# Mutating a minibinder against an Acidobacteriaceae oxidoreductase domain

The target is an oxidoreductase molybdopterin binding domain-containing protein from Acidobacteriaceae.

Target sequence: MKTLRLTLLSALLLAPLAQAQMDHASRPKGTPSTTLTVTAAGKTTTYSPADLAALPQKTVKVANAHTHTDQTYTGPLLTDLLAKSGADTGKPLLRTYIKALGTDKYWVLYSGIEIDPASHLGDTIVALTLDGQPLTENGAFQLVSSDDKKPQRWVRNLTALTVVLPE

Starting binder: GLRERVAERLGLTDEEIESMFDSLRTVVKNSAPEDIKAGVQTVLPVHIAEIAARRDIDPELAREVIEEAMEEIKDMSREEILEALR

Computed backbone of the complex, before any changes:
């Protein structure tokens, strides 16, 4: 009975603001991801960490805003993974976007052209390691982009990538 | 060498360590020269973690073996890496 009275007033006024202000760091931690599913060109492919480790690997060094130290991630280029999954990573990337989803339902978008190494200076990878160790507590996969100054698009516990070429 | 140390520390069978080193040689073969070290520094931890999970090896032991291997590789030249993988 006491909780109903408090819930009625507080929930109605604060819920939209709390939802709007919630960012990646303040979300409840999702289940650690163990596989990554890529949907592209009408096909869905599921990968293990070892499957991604078989692709050429890139190193991305990024600043950690909390420790003020550099962190070194390794993993395949996102474009190489998308190509392996059947996406056309040539000219269609100009009109493509990629939805990246974590196990906690956090998601972001990347454009196809911003991840294209032929068109863009930075590297965007699906990281498998951090500072020489496998990603464990935050799942087996994380997006990392050297173009981002902040980690808001570096989806932890990455579990799904959906490649969309709109009509 | 690196192969023998990893195998002994984790108690790996000859088949397990050879399969891991086949994966390492494959990533090196498929990598541009400037990416070979990143390839080894990805494949080795990923496969150690997979084996450790499958065989219920203590995660702390797996982490220590990975750290030791990464420290050894850190100062290797490309040629030293290639020789270590033979």
């Amino acid at each position: 009975m006491k909780t109903l009275r408090l819930t009625l007033l507080s929930a109605l006024l604060l819920a939209p603001l709390a939802q709007a202000q919630m960012d990646h760091a303040s979300r409840p931690k999702g289940t650690p991801s163990t596989t990554l599913t890529v949907t592209a060109a009408g096909k869905t492919t599921t990968y293990s960490p070892a499957d991604l480790a078989a692709l050429p690997q890139k190193t991305v060094k990024v600043a950690n805003a909390h420790t003020h130290t550099d962190q070194t991630y390794t993993g395949p280029l996102l474009t190489d993974l998308l190509a392996k999954s059947g996406a056309d990573t040539g000219k269609p990337l100009l009109r493509t976007y990629i939805k990246a989803l974590g196990t906690d339902k956090y998601w972001v978008l990347y454009s196809g052209i911003e991840i294209d190494p032929a068109s863009h200076l930075g590297d965007t990878i699906v990281a498998l390691t951090l500072d020489g160790q496998p990603l464990t507590e935050n799942g087996a996969f994380q997006l990392v982009s050297s173009d981002d100054k902040k980690p808001q698009r570096w989806v932890r516990n990455l579990t799904a990538l959906t490649v969309v070429l709109p009509e | 060498g690196l192969r023998e140390r990893v195998a002994e520390r984790l108690g790996l069978t000859d088949e397990e360590i050879e399969s891991m080193f086949d994966s390492l040689r494959t990533v090196v073969k498929n990598s541009a020269p400037e990416d070979i070290k990143a390839g080894v520094q990805t494949v080795l931890p990923v496969h150690i973690a997979e084996i450790a999970a499958r065989r219920d090896i203590d995660p702390e032991l797996a982490r220590e073996v990975i750290e030791e291997a990464m420290e050894e590789i850190k100062d290797m030249s490309r040629e030293e890496i290639l020789e270590a993988l033979r």

Every structure and outcome here is a computed prediction, and none is a measurement.

## V27→M

What does methionine do at binder position 27?

V27→M is predicted to weaken binding greatly against the baseline, the best design so far, which here is the starting binder. V27, in helix 2, only grazes target A53, L55 and Q57. With methionine the binder has no reliable modelled placement, so a lack of room for the longer side chain is only a guess.

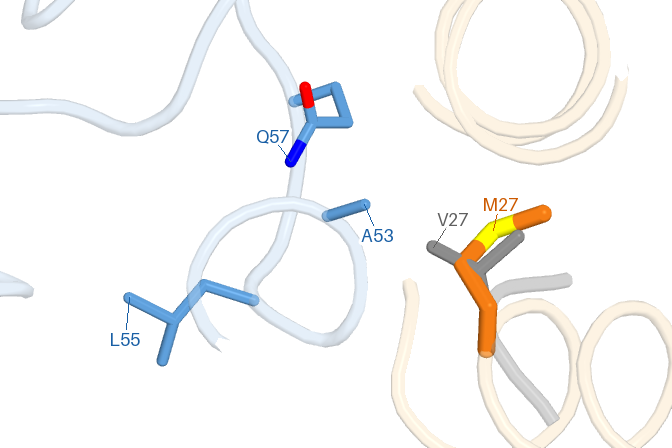
V27→M near target A53, L55 and Q57, with the old side chain in gray, the new one in orange and target residues in blue. Dashes in these pictures mark polar contacts in a single prediction; a bond that most other predictions lack is treated as absent in the text.

## P45→S

How does serine compare with proline in helix 3?

P45→S is predicted to strengthen binding, and this variant becomes the baseline. Proline rested on target T129, whereas serine hydrogen-bonds to the backbone of target G132 and packs against P134. Binder H47 also gains contact with target A50. In exchange, binder T42 loses its hydrogen bond to target T74, and binder R63 and I66 lose their hydrogen bond and packing, respectively, with target Q133. A small hydroxyl probably suits the exposed backbone of this target loop, and removing proline may also relax the helix.

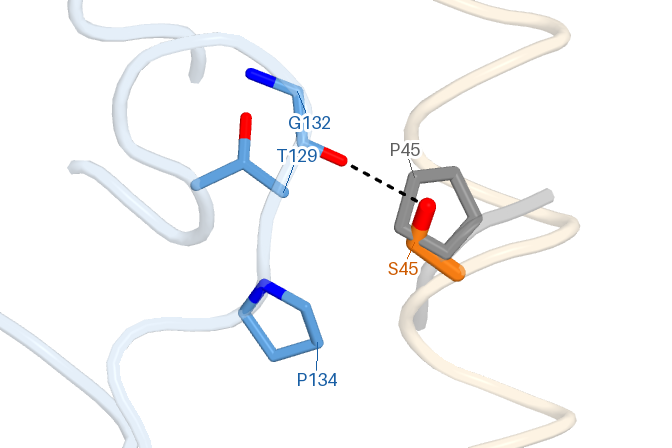
P45→S beside target T129, G132 and P134.

## S31→V

What happens with valine in the loop before helix 3?

A large weakening of binding is predicted for S31→V. Serine lightly brushes target P56 and Q57, while the valine variant yields no dependable complex. Losing a hydroxyl beside polar target groups may be the cost.

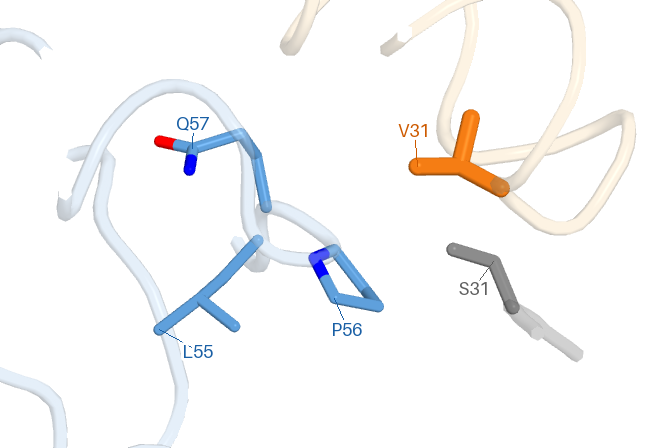
S31→V near target L55, P56 and Q57.

## Q41→R + A52→G

What follows from lengthening one side chain in helix 3 and removing another?

Q41→R + A52→G is predicted to leave binding about the same, and neither mutation is kept. Arginine packs on target G132, which glutamine hardly reached. Binder position 52 has no lasting target contact as either alanine or glycine.

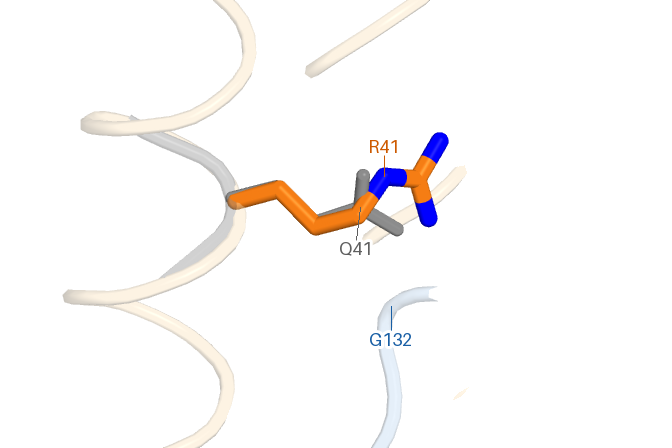
Q41→R next to target G132.

## S23→G

Does the side chain at binder position 23 matter?

S23→G is predicted to weaken binding. Serine just skims target A54, and glycine makes no stable contact. So faint a contact explains little, but glycine's flexibility may destabilize helix 2.

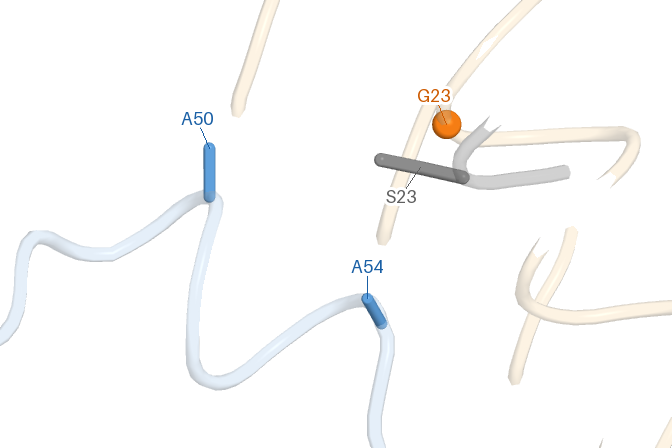
S23→G near target A50 and A54.

## G39→P

How does proline fare at binder position 39?

The prediction for G39→P is weaker binding. Proline packs against target Q57, which glycine scarcely touched, but binder D35 loses its salt bridge to target K58. Proline cannot donate a backbone hydrogen bond, so it may distort this stretch of helix 3.

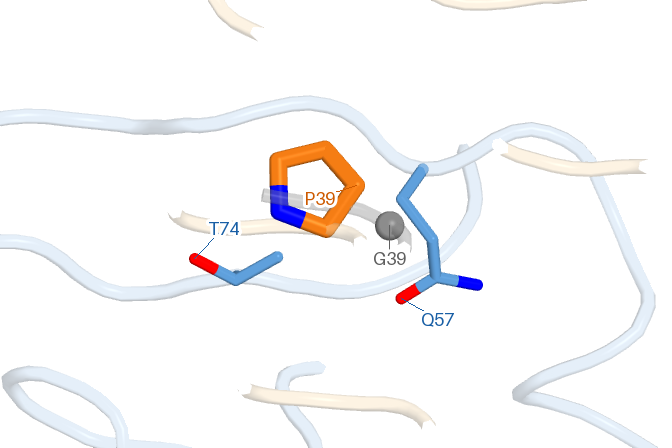
G39→P near target Q57 and T74.

## D35→Q + V46→L

What if two contact residues in helix 3 each grow longer?

D35→Q + V46→L is predicted to weaken binding sharply. In the baseline, D35 packs on target Q57 and pairs with the charge of K58, while V46 nestles among target P49, A50, A53 and L128. The variant has no trustworthy docked structure. Lost charge or crowding could be responsible, and the mutations cannot be judged separately.

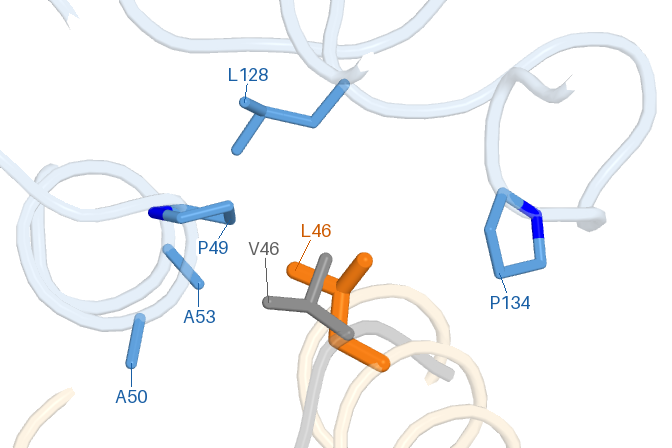
V46→L among target P49, A50, A53, L128 and P134.

## V46→Q

How does the patch around binder position 46 respond to an amide?

V46→Q is predicted to weaken binding greatly. Glutamine retains valine's contacts with target P49, A53 and L128 and hydrogen-bonds to the L128 backbone, but no longer packs on target A50. Binder V27 gains target A54, while binder A49 loses target P134. This nonpolar patch seems to prefer a compact hydrophobic residue, even when a longer polar one finds a hydrogen bond.

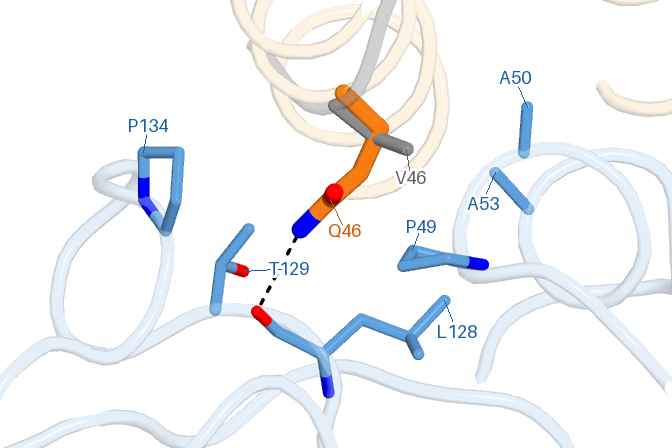
V46→Q among target P49, A50, A53, L128, T129 and P134.

## D35→Y + Q41→L

What comes of making two polar positions more hydrophobic?

Binding is predicted to weaken substantially with D35→Y + Q41→L. Tyrosine spreads across target Q57, K58 and T59 but gives up aspartate's salt bridge to K58. Leucine packs on target G132, which glutamine only grazed. Nonpolar bulk may fit poorly against these polar side chains and backbone groups, though either mutation could account for the result.

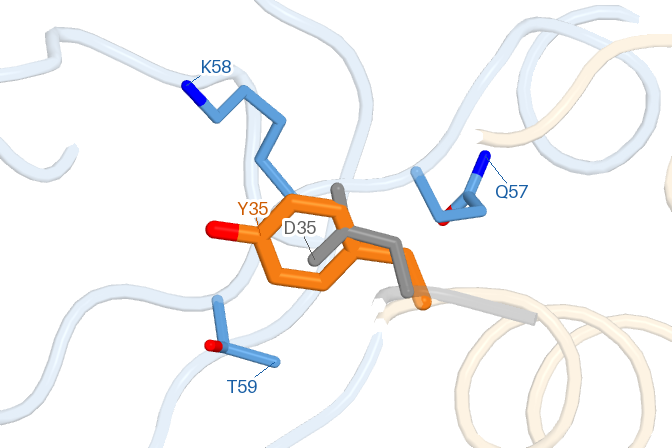
D35→Y beside target Q57, K58 and T59.

## Q41→R

What does this arginine do without the accompanying glycine?

Q41→R alone is predicted to leave binding essentially unchanged, so the baseline keeps glutamine. Arginine again turns a glancing contact with target G132 into packing, to little apparent effect. This suggests that A52→G was also close to neutral in the earlier pair.

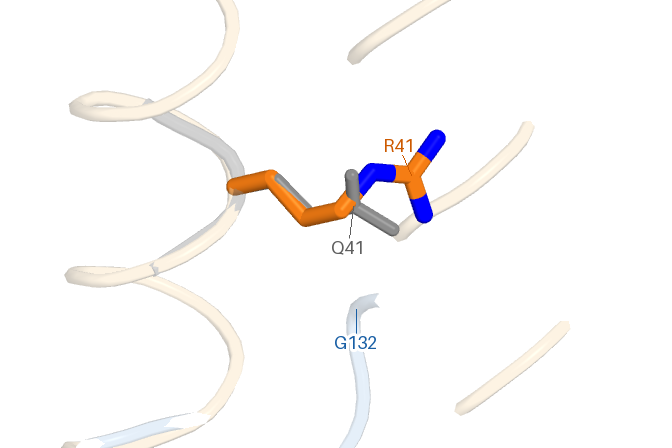
Q41→R on its own next to target G132.

## V27→I

How much difference does one extra carbon make at binder position 27?

V27→I is predicted to weaken binding, though less severely than methionine. Valine lightly borders the target from A53 through Q57. Isoleucine presses on target A54 and L55, and binder T42 gains contact with target A53. Both larger residues fare worse despite being hydrophobic, which suggests that space here is limited.

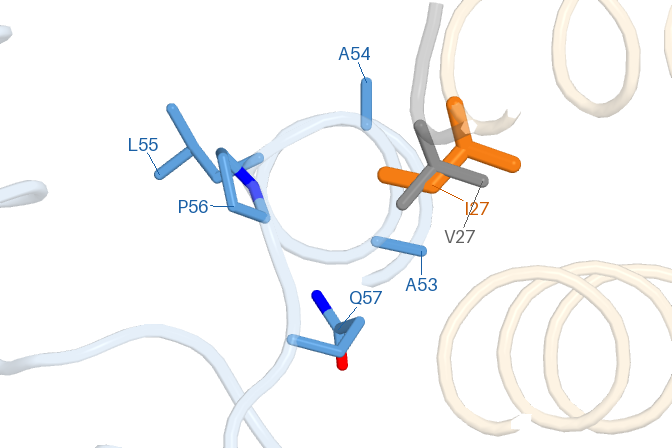
V27→I alongside target A53, A54, L55, P56 and Q57.

## Q41→Y

What about an aromatic ring at binder position 41?

Q41→Y is predicted to weaken binding by a large margin. Tyrosine packs on target G132 and hydrogen-bonds to its backbone, where glutamine made little contact. Those gains do not explain the result. Perhaps the site accommodates flexible polar chains, such as glutamine and arginine, better than a rigid ring.

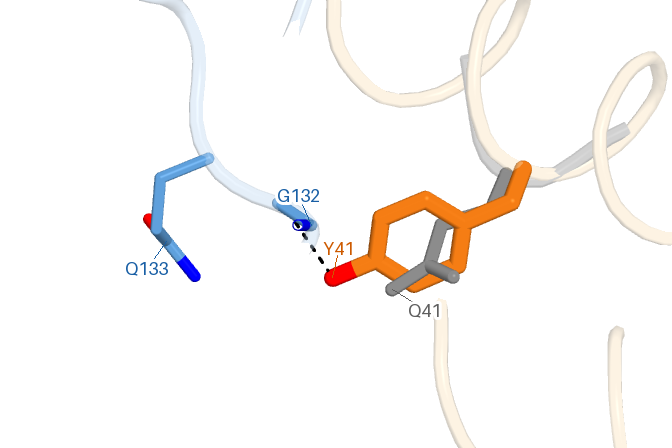
Q41→Y near target G132 and Q133.

## S31→I

How does isoleucine behave in the binder's loop?

S31→I is predicted to weaken binding greatly. Serine's light touch on target P56 and Q57 gives way to a complex that cannot be modelled with confidence. As with valine, a purely nonpolar side chain appears ill-suited to this position.

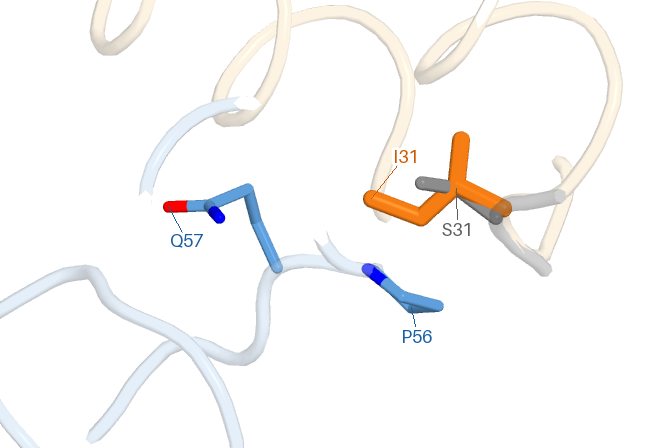
S31→I near target P56 and Q57.

## S31→T + E50→M

What results from threonine in the loop together with methionine in helix 3?

S31→T + E50→M is predicted to strengthen binding, and both mutations join P45→S in the baseline. Threonine packs on target Q57 and hydrogen-bonds to its backbone, where serine only brushed the surface. Methionine trades glutamate's hydrogen bond to the backbone of target A50 for packing on target P49 and A50. Binder V27 also packs on target A54, and binder D35 gains a hydrogen bond to target T59.

Threonine resembles valine in shape but has a hydroxyl, which supports the idea that position 31 needs one. Methionine plausibly suits the nonpolar proline and alanine. Neither mutation is tested alone, so the credit belongs to the pair.

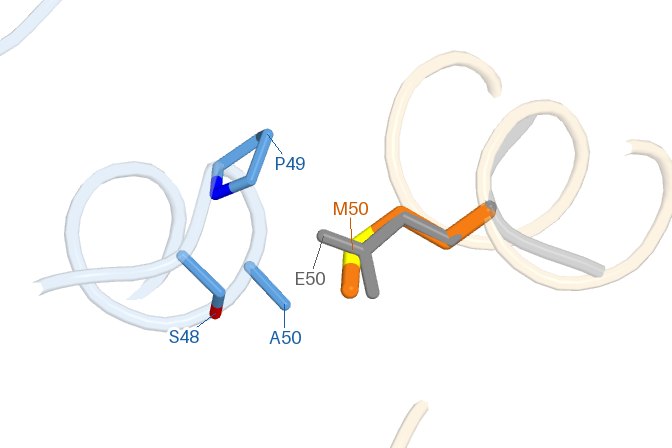
E50→M beside target S48, P49 and A50.

## E16→Q

Does the charge at binder position 16 matter?

E16→Q is predicted to make no appreciable difference to binding and is not carried forward. Neither side chain makes a persistent target contact from this part of helix 2, which probably explains the indifference.

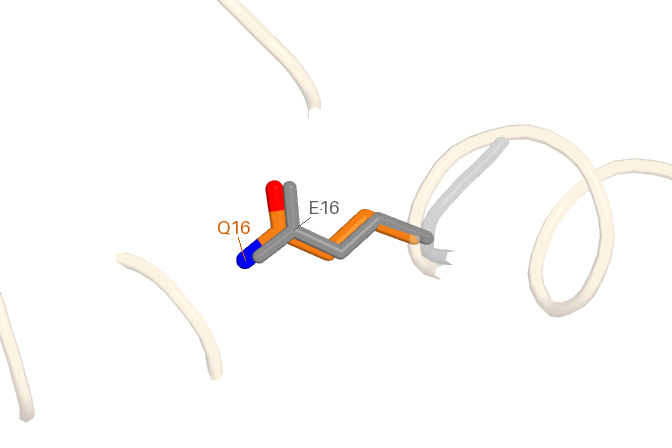
E16→Q, with no target residue close enough to draw.

## D35→N + V43→F

What is the effect of a neutral amide and an aromatic ring in helix 3?

With D35→N + V43→F, predicted binding stays about level, and the baseline stands. Asparagine loses the salt bridge to target K58 but preserves the packing on K58 and the hydrogen bond to target T59. Phenylalanine lies against target A53, as valine did. Binder T42 gains target T74, while binder V27 loses target Q57 and binder M50 loses target P49. The salt bridge may be dispensable when a similar polar shape remains, unless phenylalanine is offsetting its loss.

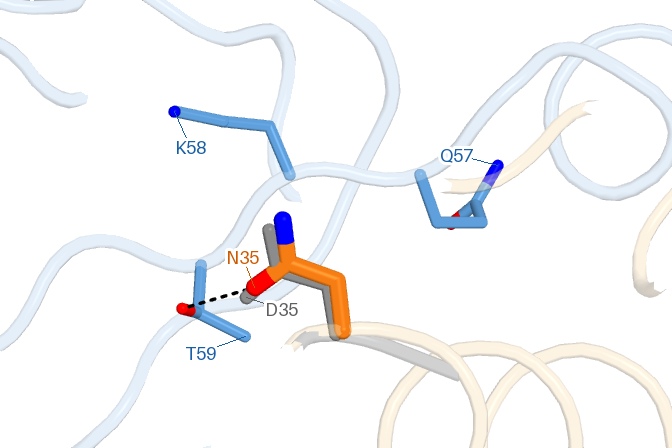
D35→N beside target Q57, K58 and T59.

## A53→R

What does a long, charged side chain do at binder position 53?

A53→R is predicted to strengthen binding and enters the baseline. The binder's alanine had no regular target contact, and arginine only just reaches target T34 and A140. These faint contacts leave the gain largely unexplained, although electrostatics or helix stability might contribute.

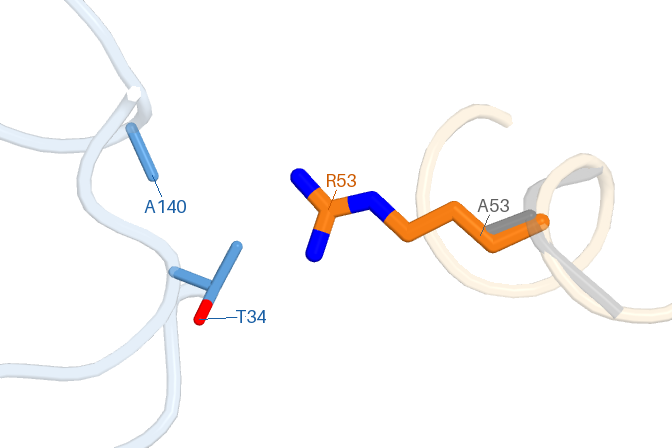
A53→R near target T34 and A140.

## The final design

The best design overall carries S31→T + P45→S + E50→M + A53→R. It is predicted to bind far more strongly than the starting binder, and its interface is modelled with confidence.

Final binder: GLRERVAERLGLTDEEIESMFDSLRTVVKNTAPEDIKAGVQTVLSVHIAMIARRRDIDPELAREVIEEAMEEIKDMSREEILEALR

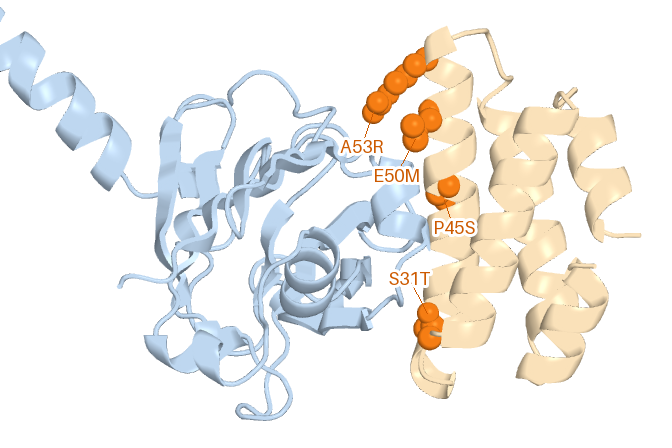
The final complex, with the target in pale blue, the binder in pale orange and side chains that differ from the start as orange spheres.

## What this target wants from a binder

The predictions favor a binder whose helix 3 covers the nonpolar patch of target P49, A50, A53 and L128. Compact, hydrophobic binder V46 sits at its center, flanked by V43, H47 and M50. Binder V27 adds a small hydrophobic contact with target A54 and Q57.

Around that patch, the predictions favor short polar side chains. Binder T31 hydrogen-bonds to the backbone of target Q57, binder T42 to target T129, and binder S45 to the backbone of target G132. Binder D35 engages target K58 and T59, and asparagine is tolerated there alongside V43→F. Binder position 41 accepts glutamine or arginine, and arginine is favored over alanine at 53.

The predictions argue against enlarging binder V27, putting purely nonpolar residues at 31, or placing glycine at 23, proline at 39, tyrosine at 41 or glutamine at 46. Glutamine or tyrosine at 35 and leucine at 41 or 46 are also suspect, though they appear only in pairs. Added contacts alone are a poor guide, since several variants gain them and are still predicted to bind more weakly.